# Fitting a minibinder to the strands and loops of TsaE

A tryptophan sits in a loop of the target, the tRNA threonylcarbamoyladenosine biosynthesis protein TsaE from a Rhodothermaceae bacterium, on a surface that combines aromatic side chains with β-strands. A 70-residue minibinder was varied against this protein. All structures and outcomes here were computed, and none was measured.

Target sequence: MSLTELATAHNHQRCTVAQNSVRLVTLLTFGPKETHALGQWIGARLPDDAVVGLDGTLGTGKTCFVQGLAHGLGVPADTHVTSPAYNLIQTYMIDQQKLTHIDFYRLPSLSVDDFMLFEEAFLGPRNIVVAEWASGFIENFAPEPLHIMISKEPEENTRRIKVSSSSSTYAQLLNKLSDYANIDN

Starting binder: MRDANGRVWVITSREQFEEPNGRWVAWVDLVLEEEADEADPERLLIRIQADEKLTDAQIDEIVSEYLASQ

In silico complex, binder last:
Amino acid sequence: MSLTELATAHNHQRCTVAQNSVRLVTLLTFGPKETHALGQWIGARLPDDAVVGLDGTLGTGKTCFVQGLAHGLGVPADTHVTSPAYNLIQTYMIDQQKLTHIDFYRLPSLSVDDFMLFEEAFLGPRNIVVAEWASGFIENFAPEPLHIMISKEPEENTRRIKVSSSSSTYAQLLNKLSDYANIDN
Amino acid sequence: MRDANGRVWVITSREQFEEPNGRWVAWVDLVLEEEADEADPERLLIRIQADEKLTDAQIDEIVSEYLASQ
Repeated sequence: MSLTELATAHNHQRCTVAQNSVRLVTLLTFGPKETHALGQWIGARLPDDAVVGLDGTLGTGKTCFVQGLAHGLGVPADTHVTSPAYNLIQTYMIDQQKLTHIDFYRLPSLSVDDFMLFEEAFLGPRNIVVAEWASGFIENFAPEPLHIMISKEPEENTRRIKVSSSSSTYAQLLNKLSDYANIDN
Repeated sequence: MRDANGRVWVITSREQFEEPNGRWVAWVDLVLEEEADEADPERLLIRIQADEKLTDAQIDEIVSEYLASQ
């Protein structure tokens, strides 16, 4: 019995698992304008060379959030910010900084050529990376990213947004975000 | 659930979503049991990528095995 068979037998569904001791902030948004505004708030406060992993099913508002994040970073509002999908990577210039938008959706796994491509895409300095469908891929390039999960609540137009990281790089952002979440009372 | 150091963790939420390629991602939030009633308990986030949607029992088994190995 090979090691692959044991891993398959152990994990009937072939699972990849990642764990971090994390600071976690949970917020609700009530419509796409609020989701965009939260993205903008976070984008304006990202540390230098931040790496953001963004997960959630289709229709949860990931693109809306990324549009906000790009605007918060300084990408002009009339710039068409869309998921890179088939191109995998889109780059936006922001004065002397760039925003690299990645979509891992189309990748079943990382080939050698894929790894080399994304390794370059994560290079700093003055590069902020946001990657959609990040779980299982982003950890190969940034071990302690800012993780964002967007999910639907049963209430109409309501989204739950979980923001977490194990890195002290994001501690100030997460503290401020926690205060932001409490103010919406 | 016990980790390799004998500390006990409690799952506080399980969320899953389907990726368009048919794979599934589960986000599992945990708190340290001995601190569960504190203002700022120690937390873990465990992310599971799987080929099919997981039941809560499957998630719990995977998390338990993972924690025991860490």

That tryptophan is target W133. Mutations were always in the binder, and each variant was compared with its parent, the best design up to that point.

## The binder's helix and sheet

The first variant combined E52T in a loop with Y66F in the helix. The starting design had no reliable placement on the target, so neither old residue had assignable contacts. Predicted binding was about the same, the placement remained uncertain, and both mutations were dropped.

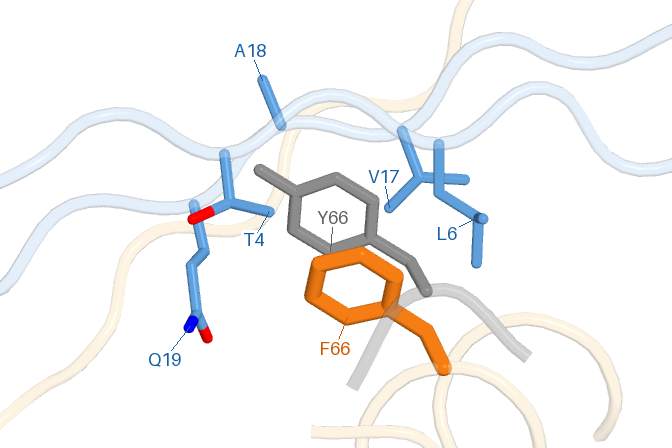
Y66F beside target T4, L6, V17 and Q19, with the old side chain gray, the new one orange and target residues blue. Each close-up shows one of several predicted models, with close polar atoms joined by dashes; the text counts only contacts that most of the models share.

Next came E19H in strand 2 and R47T in strand 4, again with no trustworthy prior contacts. This variant was predicted to bind better and became the parent. It adopted a defined pose: binder H19 lay against target Y105, W133 and F137 and hydrogen-bonded to the F104 backbone, while binder T47 paired backbone to backbone with target A18. Histidine probably suited the aromatic cluster better than a carboxylate, and threonine favors strands, but their contributions were not separated.

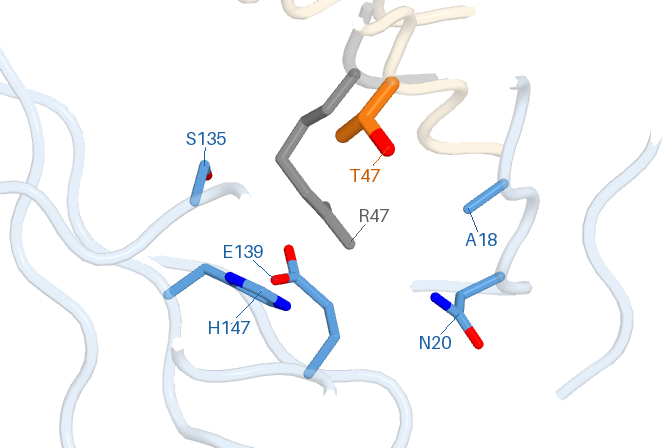
R47T with target A18, N20, S135, E139 and H147.

## The paired strands and the tryptophan patch

I48L and L67M changed a strand residue resting on target C15 and a helix residue grazing target Q19. Predicted affinity hardly moved, and the parent stayed. The new leucine contacted target V17 instead, apparently an even exchange, while the methionine still only brushed Q19.

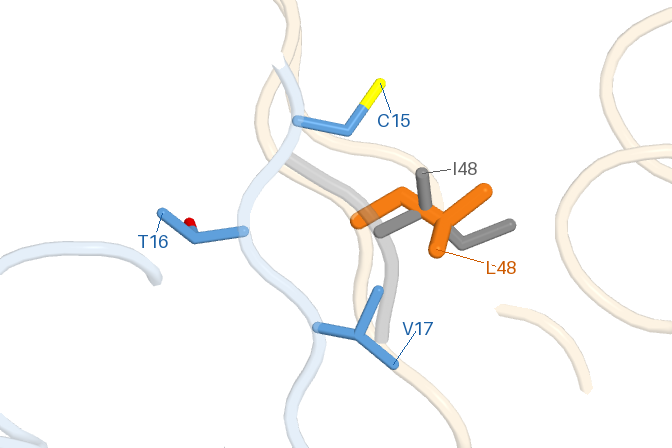
I48L with target C15, T16 and V17.

F17K replaced a ring lying against target D55, W133 and M149, and L44G removed a side chain touching target Q19 and S21. The pair was computed to be strongly unfavorable and was discarded. No dependable pose remained. Lysine may have been a poor partner for tryptophan and methionine, or glycine may have loosened the pairing strand.

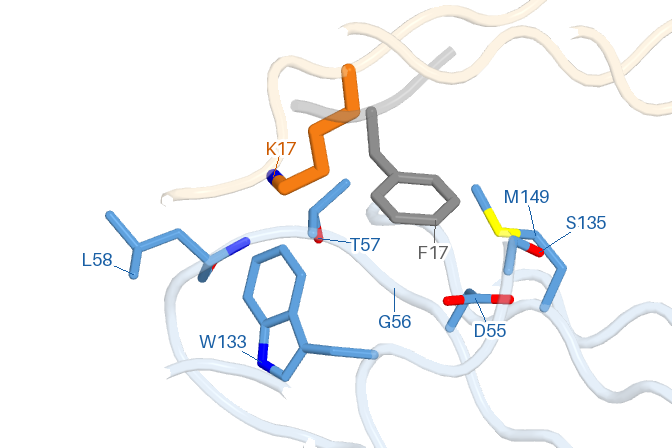
F17K with target D55, W133, M149 and their neighbors.

L45I altered a residue that bonded to the target N20 backbone and touched V22; E65H altered one with no steady contact. Predicted binding was essentially unchanged, so neither was kept. Isoleucine preserved the backbone bond and shifted onto target L24, and histidine skimmed target A9. Contacts from binder I46 to target Q19 and binder Y66 to target T4 disappeared.

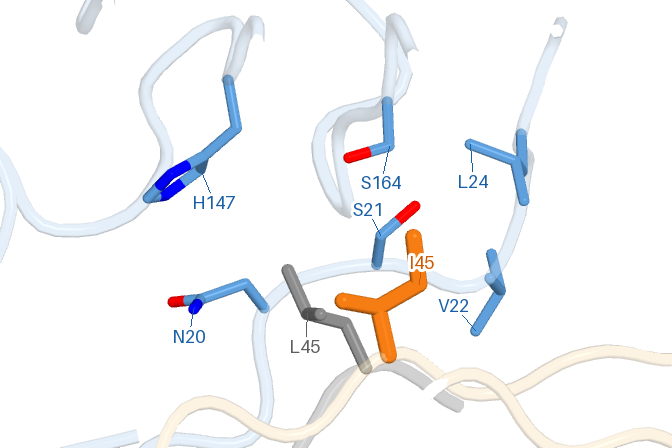
L45I with target N20, S21, V22 and L24.

I48M came with E52D, where the parent had touched target C15 and made a backbone hydrogen bond to target Q13, respectively. The computed effect was neutral, leaving the parent in place. Methionine, like leucine earlier, reached target V17. The aspartate only grazed target N11, and binder Q49 picked up target G136.

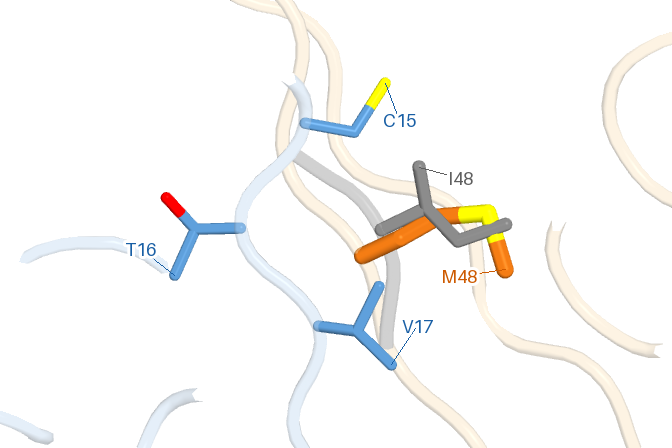
I48M with target C15, T16 and V17.

E18Q, L44F and I62A changed residues that had, in turn, brushed target W133, rested on Q19 and S21, and touched T8. This variant was predicted to bind about as well as the parent and was set aside. Glutamine still brushed target W133, phenylalanine met N20, and alanine scarcely reached V17. The strand pairing shifted: binder L45 bonded to target S21 instead of N20, and binder T47 gained a bond to target Q19. Packing was both gained and lost along the strand, perhaps in balance.

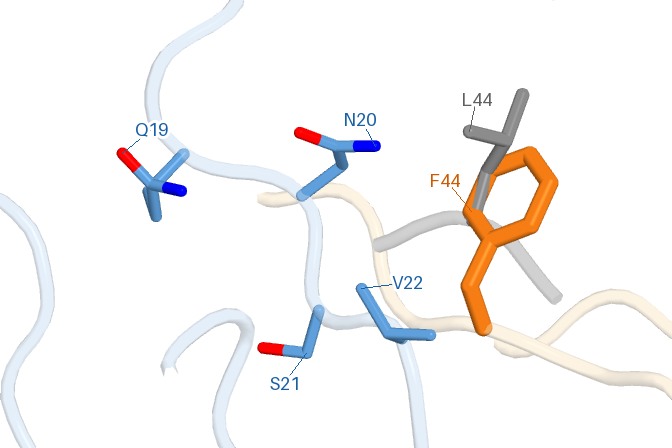
L44F with target Q19, N20, S21 and V22.

F17W, L44S and Y66F followed. The old residues had covered target D55, W133 and M149; Q19 and S21; and T4, L6, V17 and Q19, respectively. Predicted affinity stayed level, and the parent was retained. Both new rings kept their predecessors' partners, while serine hydrogen-bonded to target Q19 and the N20 backbone. Binder position 17 seemed to accept a larger aromatic, and position 44 a small polar residue.

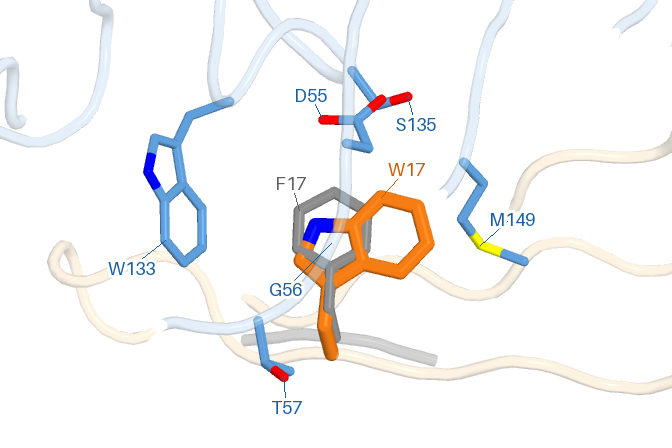
F17W with target D55, W133, S135 and M149.

Y66F, at that same helix contact, was then paired with R43H, whose arginine had bonded to the target V22 backbone and leaned on L24. There was no appreciable change in predicted binding, and neither was adopted. All those contacts survived, and binder W27 added target D55. Backbone pairing presumably had little need of the arginine's charge.

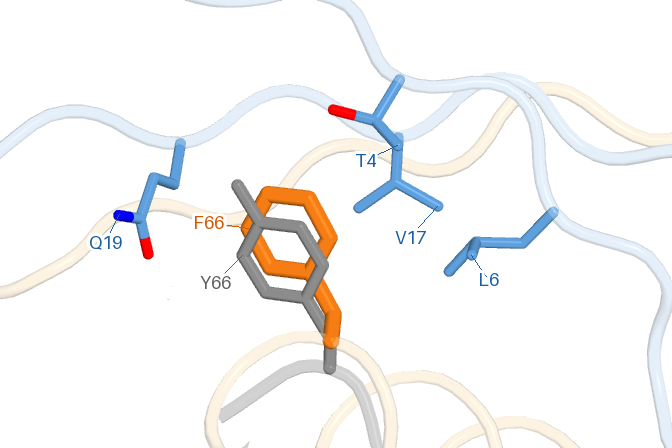
Y66F with target T4, L6, V17 and Q19.

Q49I changed the backbone partner of target T16, and L54K a loop residue just reaching target Q13. Together they were computed to be neutral and were not kept. Isoleucine held the pairing and touched target G136, while lysine skimmed target N11 and Q13. Binder E15 and W27 gained target M149 and D55, respectively, so extra contacts did not guarantee a predicted gain.

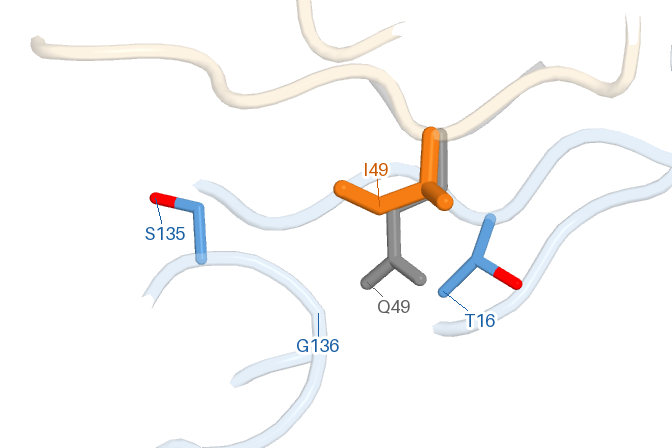
Q49I with target T16, S135 and G136.

L45I returned opposite target N20 and V22, accompanied by E38D and E65D at positions without steady contacts. Predicted affinity was similar to that of the parent, which stayed. Isoleucine retained both partners, neither aspartate engaged the target, and binder Q49 gained target G136. These conservative swaps seemed to leave the interface chemistry much as it was.

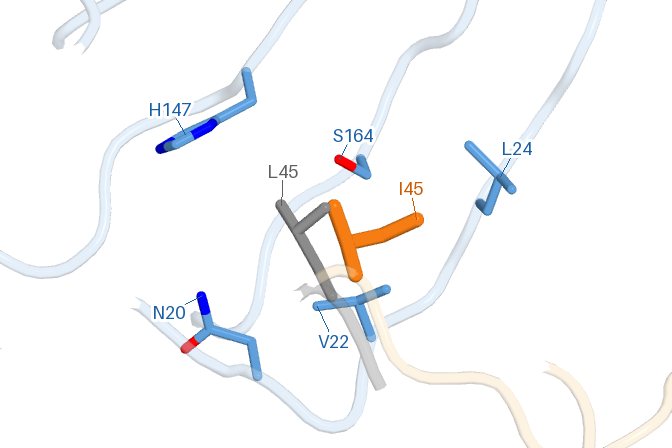
L45I with target N20, V22, L24, H147 and S164.

Another variant joined L45I to T47M, changing the backbone partners of target N20 and A18. It was predicted to bind neither better nor worse and was dropped. Both backbone bonds persisted. Isoleucine lay against target N20 and L24, methionine reached target H147, and binder I46 lost target Q19. Threonine was apparently not essential at binder position 47.

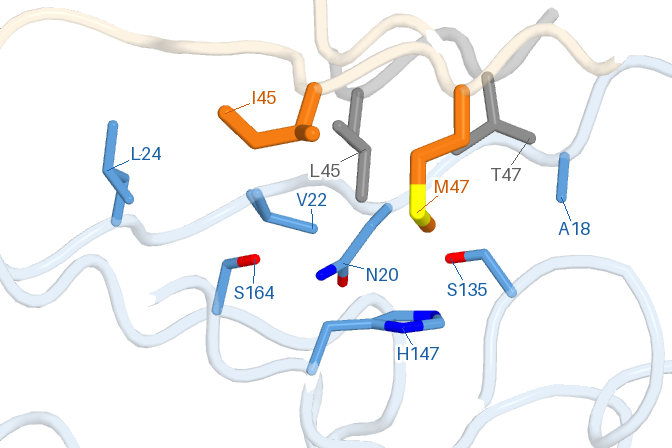
L45I and T47M with target A18, N20, L24 and H147.

## The sheet face and the helix contact

W27I, I48S and E52S replaced a ring spanning target H147, I148 and M149, a contact with target C15, and a residue making a backbone hydrogen bond to target Q13. Predicted binding was much weaker, and the variant was rejected. It could no longer be placed reliably, so contacts could not identify the cause. Losing the broad ring may have mattered, as may making binder position 48 polar when its tolerated replacements had been hydrophobic.

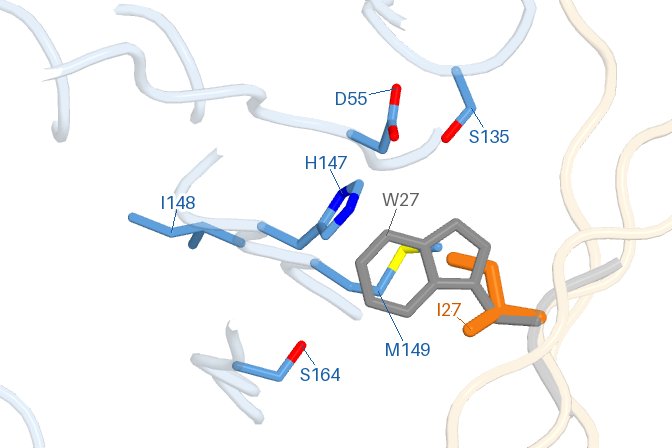
W27I laid onto the parent's pose, with target S135, H147, I148 and M149.

A50S changed a residue lightly touching target R14 and C15, and Y66N replaced the ring covering target T4, L6, V17 and Q19. This variant was predicted to bind far more tightly and became the parent. Serine made only glancing contacts with target Q13, R14 and C15. Asparagine kept target V17 and hydrogen-bonded to Q19. A compact amide may have suited that glutamine better than either aromatic ring, although a contribution from A50S could not be excluded.

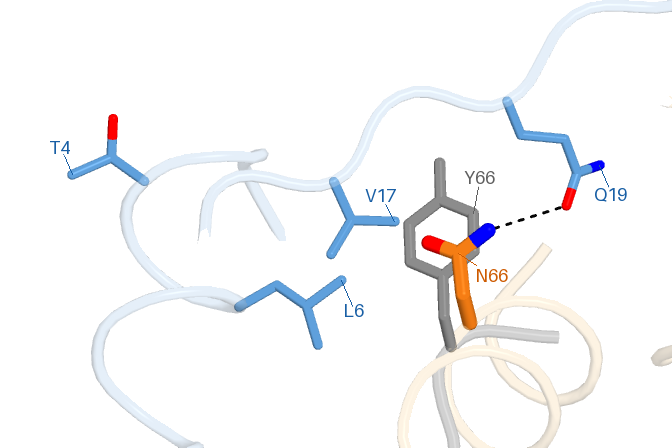
Y66N with target T4, L6, V17 and Q19.

W27R and D29S removed the ring over target H147, I148 and M149 and a salt bridge to target K162. Predicted affinity was little changed, and the parent stood. Arginine lay along target H147 and hydrogen-bonded to it and to S135, possibly compensating for what was lost. Serine only brushed target L24 and K162, while binder E15 traded its hydrogen bond to target S151 for contact with M149.

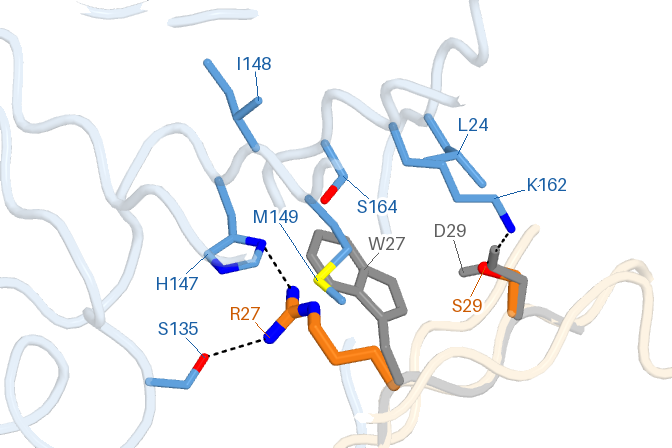
W27R and D29S with target L24, S135, H147, M149 and K162.

A26T, L45T and I46V came together. The alanine had no steady contact, the leucine paired with target N20 and touched V22, and the isoleucine rested on target Q19. The combination was computed to be favorable and was carried forward. All three positions kept the same contacts, and binder E15 gained target M149, as it also had in neutral variants. The contacts therefore did not explain the gain. The threonines may have steadied the sheet, although β-branched isoleucine at binder position 45 had brought no evident benefit.

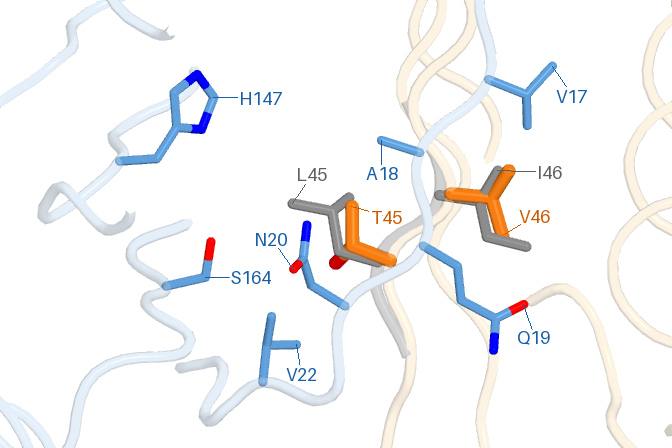
L45T and I46V with target A18, Q19, N20 and V22.

## Around the interface

E18Q and E65D altered residues that grazed target W133 and H12, respectively. Predicted binding remained comparable, and neither was retained. Glutamine kept its faint contact, while the shorter aspartate had no steady partner, suggesting that neither glutamate had contributed much.

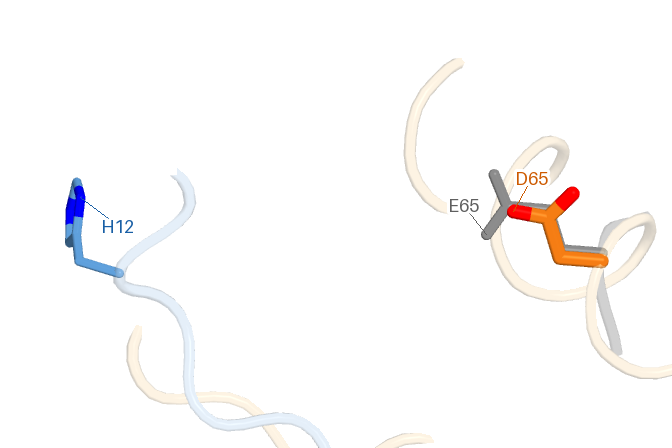
E65D with target H12.

E18Q, at the edge of target W133, was also combined with W24Y, where the binder's tryptophan had no lasting contact. The computed effect was negligible, and the parent remained. Glutamine again skimmed target W133 and tyrosine found no partner, as might be expected of peripheral positions.

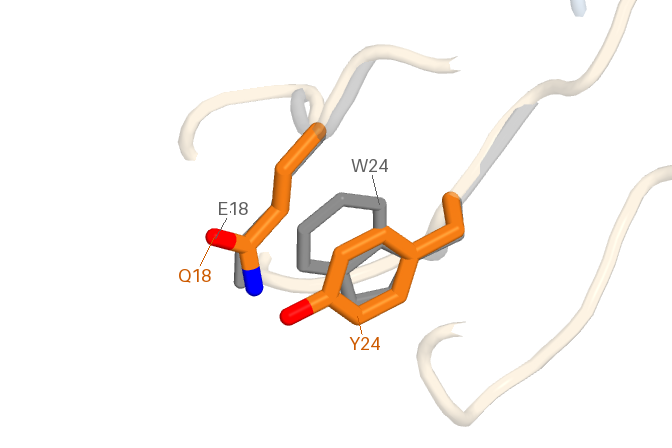
E18Q and W24Y, with no target residue near enough to be drawn.

## What the target asks of a binder

The best design carried E19H, A26T, L45T, I46V, R47T, A50S and Y66N. It was predicted to bind far better than the start, with a confidently modelled interface.

Final binder: MRDANGRVWVITSREQFEHPNGRWVTWVDLVLEEEADEADPERLTVTIQSDEKLTDAQIDEIVSENLASQ

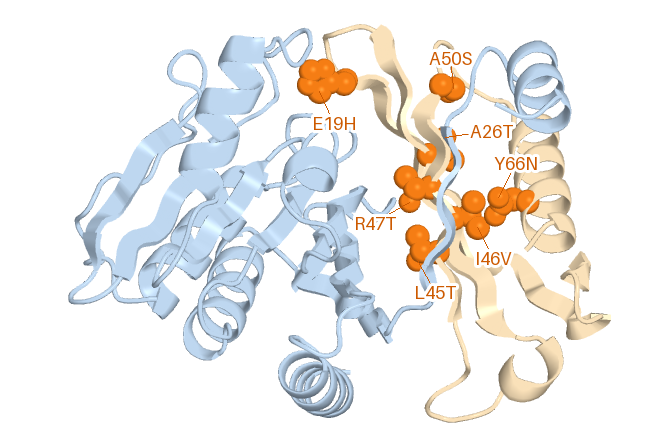
The final complex, with the target pale blue, the binder pale orange and side chains that differ from the start as orange spheres.

The predictions favored an edge strand, with binder residues 43, 45, 47 and 49 pairing with the backbones of target V22, N20, A18 and T16. Side chains there were fairly interchangeable, although threonines at 45 and 47 each arrived in an improved variant. Around target W133, the favored arrangement placed an aromatic ring at binder position 17 and a histidine at 19 that could both pack and hydrogen-bond.

On the sheet face, binder position 27 accepted tryptophan or arginine, both long enough to cover target H147 and bond to S135. Acidic binder E15 and D29 met target R160 and K162, though the latter bridge was dispensable alongside W27R. In the helix, the preferred design offered target Q19 a small amide from binder position 66.

The predictions argued against lysine at binder position 17 together with glycine at 44, and against isoleucine at 27 together with serines at 48 and 52. Since those mutations were tried only in groups, the cautious reading is to keep 17 aromatic, 27 large, 48 hydrophobic and the pairing strand free of glycine.